# Shaping a nanobody against ribonuclease P protein component 4

The target is ribonuclease P protein component 4 from Nanoarchaeota, and the binder is a nanobody, numbered sequentially along its chain.

Target sequence: MKQKKSKYIYDNIAIDRIRYLYKLSIENIDNIDLSRRYIFILWKIKNKARIRLPDDIRNKFCKRCYTPWIIGKTLRIRIRKGRIIYSCLYCGKVKRFIIRKNLKNI

Starting nanobody: QVQLVESGGGLVQPGRSLRLSCAASGYSFRFAAMAWYRQAPGKQRELVASITSDGDTNYADSVKGRFTISRDNGKNTVYLQMNSLKPEDTAVYYCNVGGNFYWGQGTQVTVSS

Folding the sequences together gives this model.
């Protein structure tokens, strides 16, 4: 009981810090080194707390170079032959995933 | 920051046409592929059509030849022209960027005699 309640409190604090750091990264996109540092910090918090990133953040940055993704500035999104292709415009990493023709539980 | 707003849904008879619009804001529209999905009651959300930033299109087999996706980069808007509508097309239609990146709120299309 105590361990579960304590982890819940620490996870919520970690999530609040993660959301704040993500906001800072976007606000500072014109200083890309600072912006990427905020993403790197939130990634370390997520790993130390052993939590899953919020869904609205998890796919919003490059996991190779920690660049936050803003469509047209740091990210291009293509669709090719049933796949969605995210291209990081900072480091060139490509992330591909299959377009599910039917999505469960949206 | 990103907003996708669908409009143009309604109640129509079979064989008629509707045009859906999705106004996008908060990002550089021309750099992202866009898609329309639909979800009928009790069913999974399914891909209807997609369009690349360069204008290349793809369609679900069930709508090929009847539906046309297009985009106007000057108005930051993606369209879905739906011709020869069937009762099976009844669904909430959702505008989408990047798969799970952002979704609109949806617009209802009902095809009923």
């Amino acid at each position: 009981m105590k361990q579960k309640k304590s982890k819940y409190i620490y996870d919520n604090i970690a999530i609040d810090r993660i959301r704040y750091l993500y906001k800072l990264s976007i606000e500072n996109i014109d200083n890309i080194d600072l912006s990427r540092r905020y993403i790197f910090i939130l990634w370390k918090i997520k790993n130390k707390a052993r939590i899953r990133l919020p869904d609205d953040i998890r796919n919003k940055f490059c996991k190779r170079c920690y660049t936050p993704w803003i469509i047209g500035k740091t990210l291009r999104i293509r669709i090719r032959k049933g796949r969605i292709i995210y291209s990081c415009l900072y480091c060139g990493k490509v992330k591909r995933f299959i377009i599910r023709k039917n999505l469960k539980n949206i | 920051q990103v907003q996708l707003v669908e409009s143009g849904g309604g109640l129509v008879q079979p064989g008629r046409s509707l045009r859906l619009s999705c106004a996008a804001s908060g990002y550089s529209f021309r750099f992202a592929a866009m898609a329309w999905y639909r979800q009928a009651p009790g069913k999974q959300r399914e891909l209807v059509a997609s369009i690349t930033s360069d204008g290349d299109t793809n369609y679900a087999d069930s709508v090929k030849g009847r539906f046309t996706i297009s985009r106007d980069n000057g108005k930051n808007t993606v369209y879905l022209q739906m011709n020869s509508l069937k009762p099976e097309d009844t669904a909430v239609y959702y505008c989408n960027v990047g798969g799970n990146f952002y979704w609109g709120q949806g617009t209802q299309v009902t095809v009923s005699s």

The starting design lays CDR1 along a target strand, where binder Phe31 and Ala33 form backbone hydrogen bonds with target Ile77. In CDR3, Phe101 nestles among target Lys60, Trp69, Ile71, Leu75, Ile77 and Tyr86. Framework residues hold the target's tail, from Lys101 to Ile106.

All structures and outcomes here are computed, and none is confirmed by experiment. Each step modifies the current lead, the best design so far, and is compared with it.

## 1. Gly98 to Leu

Changing Gly98 to Leu in CDR3 is predicted to impair binding. The glycine's backbone hydrogen-bonds to target Tyr86, whereas the variant has no reliable placement. Leucine may be too bulky so near the strands, and Gly98 stays.

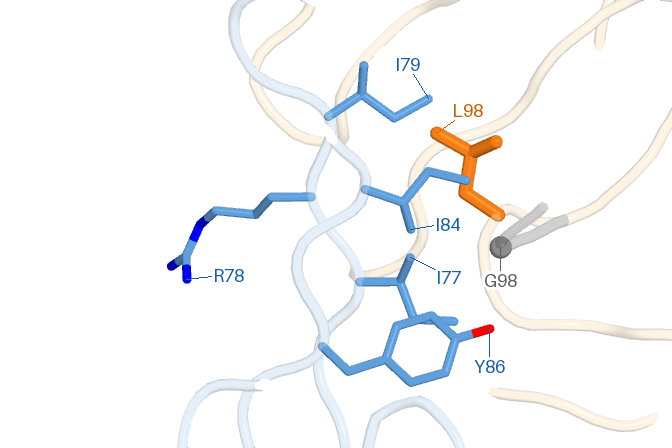
Gly98 to Leu, overlaid on the earlier pose near target Ile79, Ile84 and Tyr86, with the old side chain gray, the new one orange and target residues blue. These views use one predicted model apiece and draw its polar contacts as dashes; a bond that most other predictions lack is treated as absent in the text.

## 2. Gly99 to Val

With Gly99 to Val in CDR3, the design ranks higher and becomes the current lead. Glycine only grazes target Ile84, while valine rests against both Ile84 and Leu103. This hydrophobic contact plausibly outweighs binder Gln44 losing touch with target Leu103.

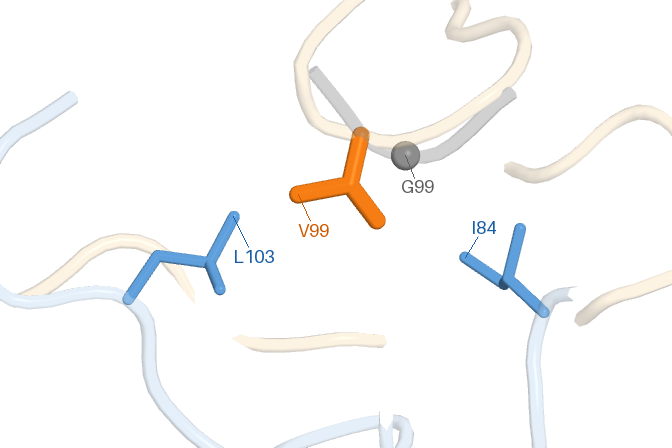
Gly99 to Val beside target Ile84 and Leu103.

## 3. Ser50 to Pro and Thr52 to Asn

Together, Ser50 to Pro and Thr52 to Asn in CDR2 are predicted to strengthen binding greatly, and both carry forward. Proline presses against target Ile79, which serine hardly reached. Asparagine keeps threonine's contact with Ile79 and adds a hydrogen bond to its backbone. The pair seems to suit a strand offering both a greasy side chain and free backbone groups, though their shares cannot be separated.

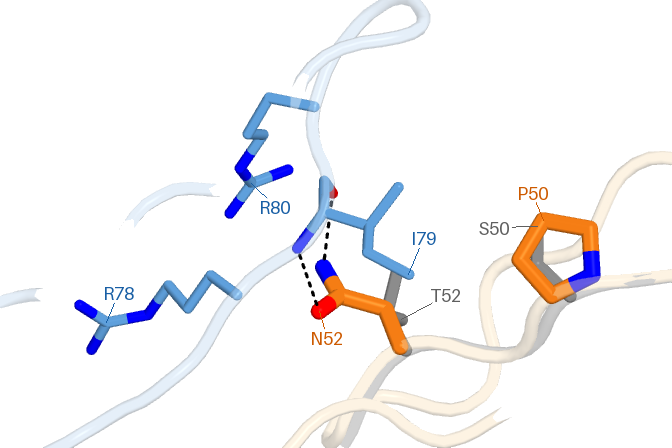
Ser50 to Pro and Thr52 to Asn near target Arg78, Ile79 and Arg80.

## 4. Gly98 to Trp and Phe101 to Ala

The predicted effect of Gly98 to Trp with Phe101 to Ala, both in CDR3, is strongly negative, so neither is kept. No dependable pose emerges. Tryptophan may crowd target Tyr86, while alanine would leave the hydrophobic patch around target Trp69 and Leu75 largely uncovered.

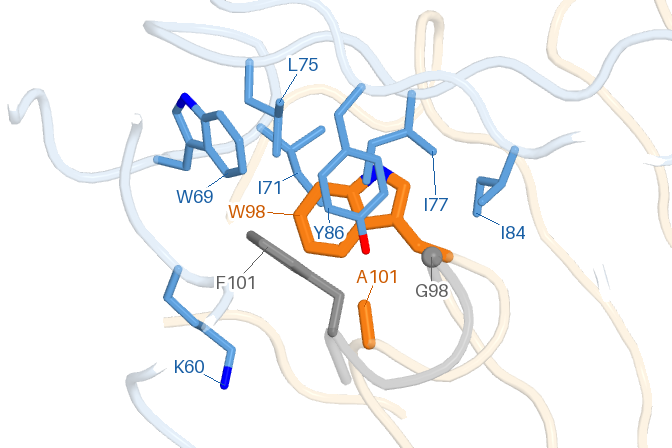
Gly98 to Trp and Phe101 to Ala, overlaid on the earlier pose near target Trp69, Leu75, Ile84 and Tyr86.

## 5. Ser28 to Thr and Phe101 to Met

Ser28 to Thr in CDR1, combined with Phe101 to Met in CDR3, is superior by the score and gives the new current lead. Threonine preserves the backbone bond with target Ile71. Methionine retains target Lys60, Leu75 and Tyr86 but gives up Trp69 and Ile71, and binder Asn100 now meets target Asn59. An aromatic ring thus appears optional here, although the contacts do not clearly explain the gain.

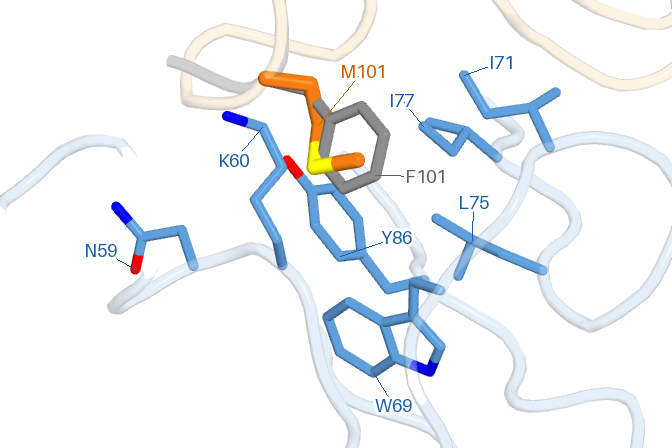
Phe101 to Met among target Lys60, Trp69, Ile71, Leu75 and Tyr86.

## 6. Phe31 to Gly and Ala32 to Val

Making Phe31 to Gly and Ala32 to Val in CDR1 ranks far lower, and the pair is dropped. Glycine keeps the backbone bond with target Ile77 but abandons Gly72, Arg76 and Leu89. Valine touches target Ile71 and Ile77, as alanine did. Binder Thr28 and Met101 also lose their hydrogen bonds, suggesting the disturbance spreads.

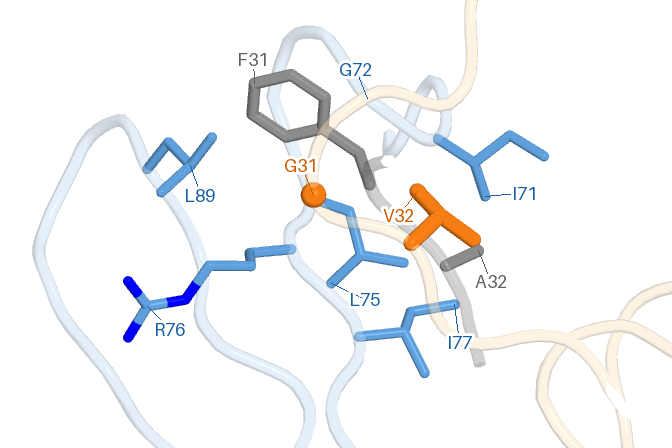
Phe31 to Gly and Ala32 to Val near target Ile71, Gly72, Arg76, Ile77 and Leu89.

## 7. Ala33 to Leu and Val99 to Asp

Ala33 to Leu in CDR1, with Val99 to Asp in CDR3, is predicted to weaken binding sharply. Both are discarded, and the variant's placement is uncertain. Ala33 lies tight against target Ile77 to Ile79, where leucine may not fit. Aspartate would bring charge to hydrophobic target Ile84 and Phe97, which valine only skims in the current lead.

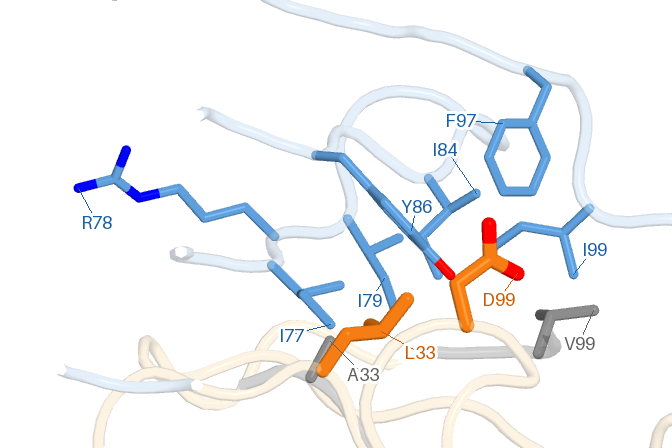
Ala33 to Leu and Val99 to Asp, overlaid on the earlier pose near target Ile77, Ile79, Ile84 and Phe97.

## 8. Gly98 to Ala and Val99 to Gly

For Gly98 to Ala with Val99 to Gly in CDR3, the predicted effect is positive, making this the current lead. Alanine keeps the bond to target Tyr86 and adds contact with Ile79 and Ile84, while position 99 remains marginally engaged. Binder Tyr37 gains a hydrogen bond to target Arg100's backbone, though Met101 loses its bond to target Lys60. A methyl group may fit where leucine could not, perhaps helped by the flexible glycine next door.

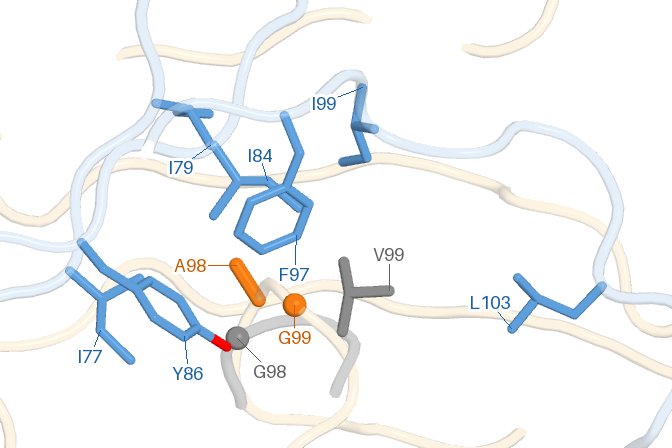
Gly98 to Ala and Val99 to Gly near target Ile79, Ile84, Tyr86 and Phe97.

## 9. Phe31 to Tyr and Ile51 to Val

Phe31 to Tyr in CDR1 and Ile51 to Val in CDR2 leave the ranking about level, so the current lead stands. Tyrosine reproduces phenylalanine's contacts with target Gly72, Arg76 and Leu89, with no new bond from its hydroxyl. Either residue at position 51 only brushes target Ile79.

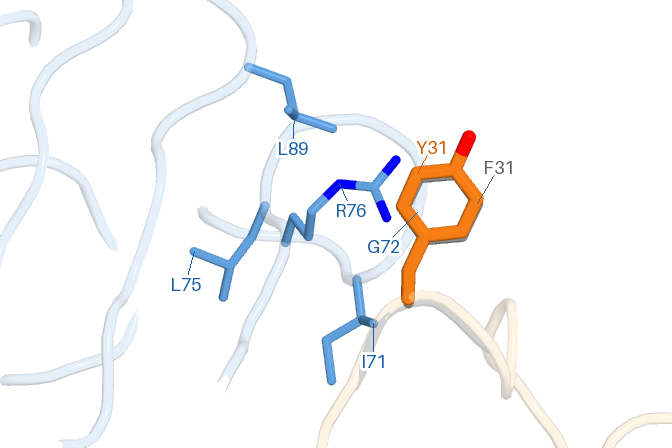
Phe31 to Tyr beside target Gly72, Arg76 and Leu89.

## 10. Phe31 to Ile and Asn52 to Phe

Pairing Phe31 to Ile in CDR1 with Asn52 to Phe in CDR2 is far inferior by the score, and neither stays. The model finds no convincing arrangement. Phenylalanine cannot supply asparagine's side-chain bond to target Ile79, and branched isoleucine may lie poorly along target Arg76.

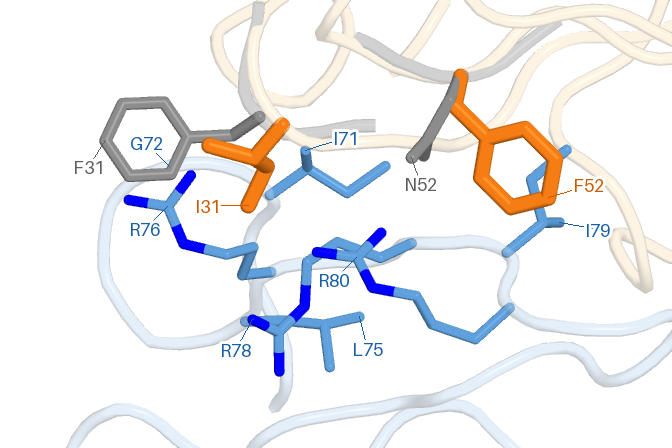
Phe31 to Ile and Asn52 to Phe, overlaid on the earlier pose near target Arg76, Arg78, Ile79 and Arg80.

## 11. Asp56 to Ile and Ala98 to Glu

Asp56 to Ile in CDR2, plus Ala98 to Glu in CDR3, is predicted to impair binding severely and is set aside. No trustworthy pose results. Since Asp56 has no consistent target contact, suspicion falls on glutamate, which would push bulk and charge against target Ile79 and Ile84, but it is not tested alone.

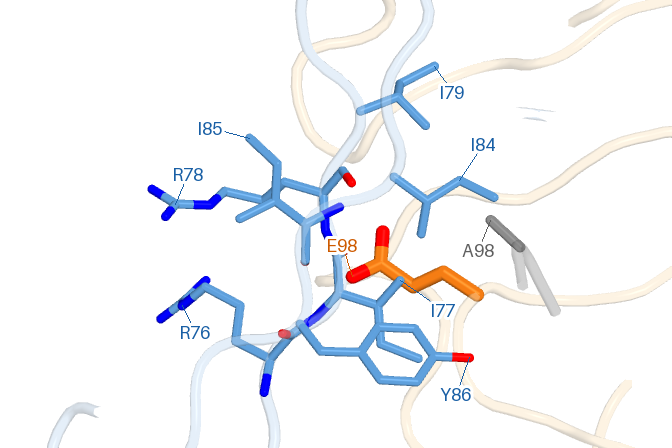
Ala98 to Glu, overlaid on the earlier pose near target Ile79, Ile84 and Tyr86.

## 12. Phe31 to Glu

On its own, Phe31 to Glu in CDR1 has an essentially neutral predicted effect, and Phe31 remains. Glutamate holds on to target Gly72 and the Ile77 backbone bond, trading the ring's contact with Arg76 and Leu89 for salt bridges with Arg76 and Arg78. Charge pairing apparently compensates for the lost nonpolar surface.

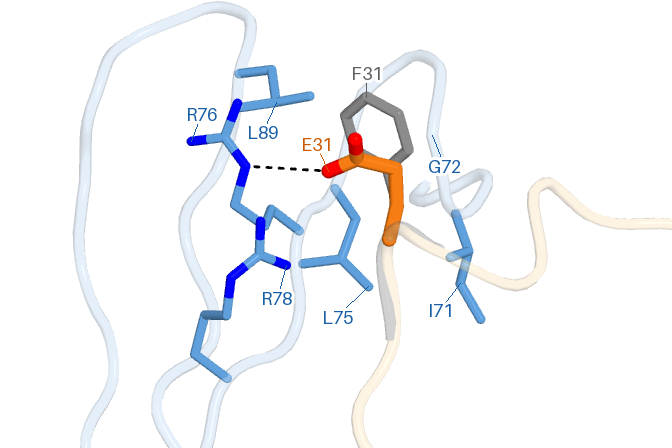
Phe31 to Glu near target Gly72, Arg76, Arg78 and Leu89.

## 13. Ala33 to Ser and Asn52 to Ser

With Ala33 to Ser in CDR1 and Asn52 to Ser in CDR2, the design ranks much the same and is not adopted. Ser33 adds hydrogen bonds to the backbone of target Ile77 and Ile79. Ser52 loses asparagine's bond to Ile79, and binder Pro50 slips off that residue too. The gains and losses may cancel.

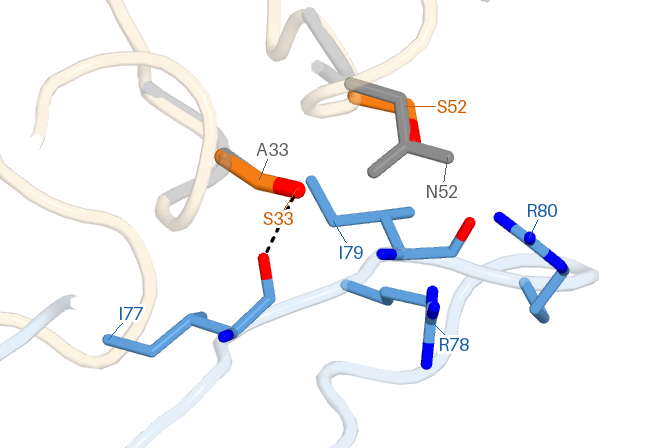
Ala33 to Ser and Asn52 to Ser along target Ile77 to Arg80.

## 14. Ala32 to Pro and Ile51 to Leu

The combination of Ala32 to Pro in CDR1 and Ile51 to Leu in CDR2 ranks much lower and is rejected. The nanobody sits differently, and neither new residue keeps a steady target contact. Alanine had rested on target Ile71 and Ile77, while Ile51 was peripheral. Proline's constrained backbone could distort the segment that pairs with the target strand.

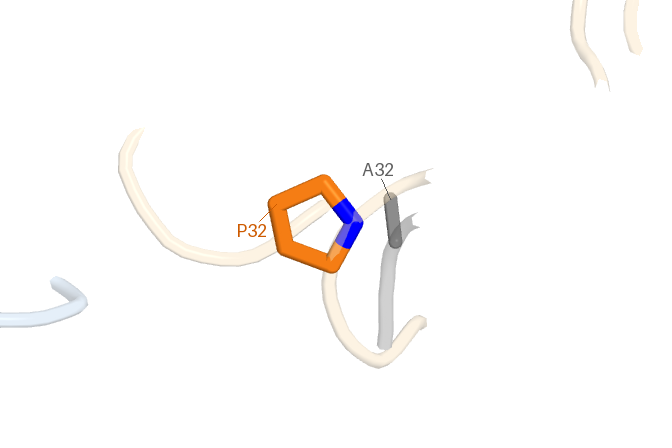
Ala32 to Pro, with the old binder laid onto the new pose and no target residue near enough to draw.

## 15. Asn52 to Tyr and Asn100 to Asp

Asn52 to Tyr in CDR2, alongside Asn100 to Asp in CDR3, is predicted to weaken binding greatly, so both asparagines stay. The pose is unresolved. Asn100 only skirts target Leu103, whereas Asn52 bonds to target Ile79. The result echoes step 10, hinting that a ring fits poorly at position 52, though both rings came with another substitution.

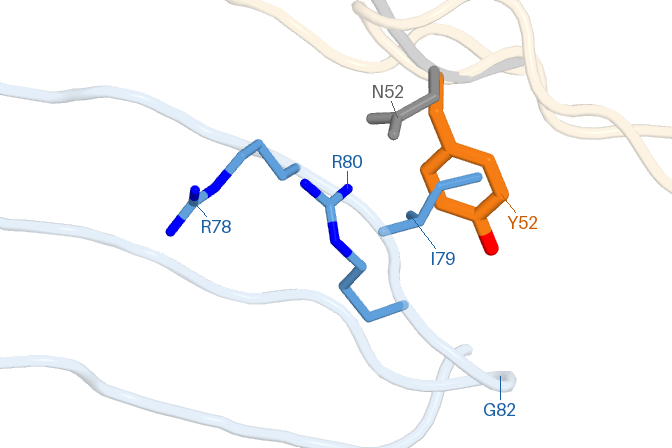
Asn52 to Tyr, overlaid on the earlier pose near target Arg78, Ile79 and Arg80.

## 16. Gly99 to Arg and Asn100 to Leu

Gly99 to Arg with Asn100 to Leu, both in CDR3, is markedly inferior by the score and is not retained. Both formerly peripheral positions gain contacts: arginine with target Ile84 and Phe97, leucine with target Ile71, Ile77 and Tyr86. However, binder Tyr37, Pro50 and Met101 lose their holds on target Arg100, Ile99 and Lys60, respectively. The larger side chains may displace more useful interactions.

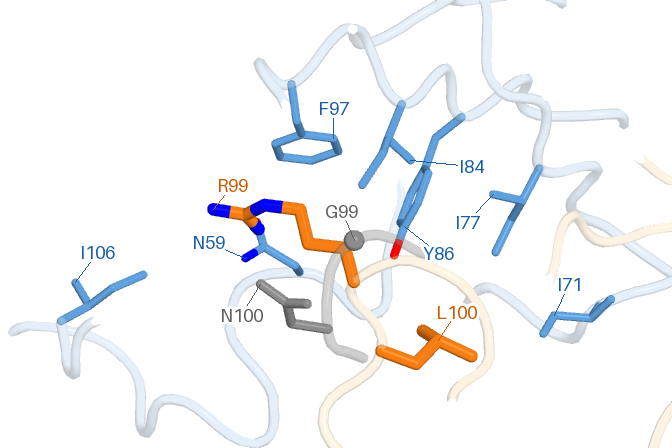
Gly99 to Arg and Asn100 to Leu near target Ile71, Ile77, Ile84, Tyr86 and Phe97.

## What this target wants

The best design comes from step 8 and ranks far above the start, with a confidently predicted interface. It carries Ser28 to Thr, Ser50 to Pro, Thr52 to Asn, Gly98 to Ala and Phe101 to Met, with position 99 back to glycine.

Final nanobody: QVQLVESGGGLVQPGRSLRLSCAASGYTFRFAAMAWYRQAPGKQRELVAPINSDGDTNYADSVKGRFTISRDNGKNTVYLQMNSLKPEDTAVYYCNVAGNMYWGQGTQVTVSS

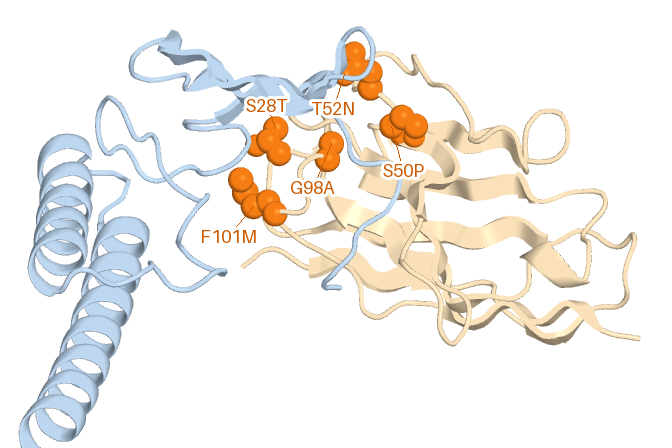
The final complex, with the target pale blue, the binder pale orange and side chains that differ from the start as orange spheres.

The predictions favor preserving the backbone bonds from binder positions 28, 31 and 33 to target Ile71 and Ile77, along with the grip of framework Tyr37, Arg45, Leu47 and Trp103 on the target's tail. Position 31 accepts an aromatic ring or a glutamate facing the target's arginines. Positions 32 and 33 fare best when small.

Around target Ile79, Ile84 and Tyr86, the predictions favor a compact fit: Pro50 paired with hydrogen-bonding Asn52, and Ala98 paired with Gly99. Position 101 suits a sizeable hydrophobic side chain such as methionine.

The clearest thing to avoid is bulk at position 98. Charge at 98 or 99, rings at 52, proline at 32, leucine at 33 and stripping back side chains 31 or 101 also look unfavorable in the predictions, though that evidence comes only from paired substitutions.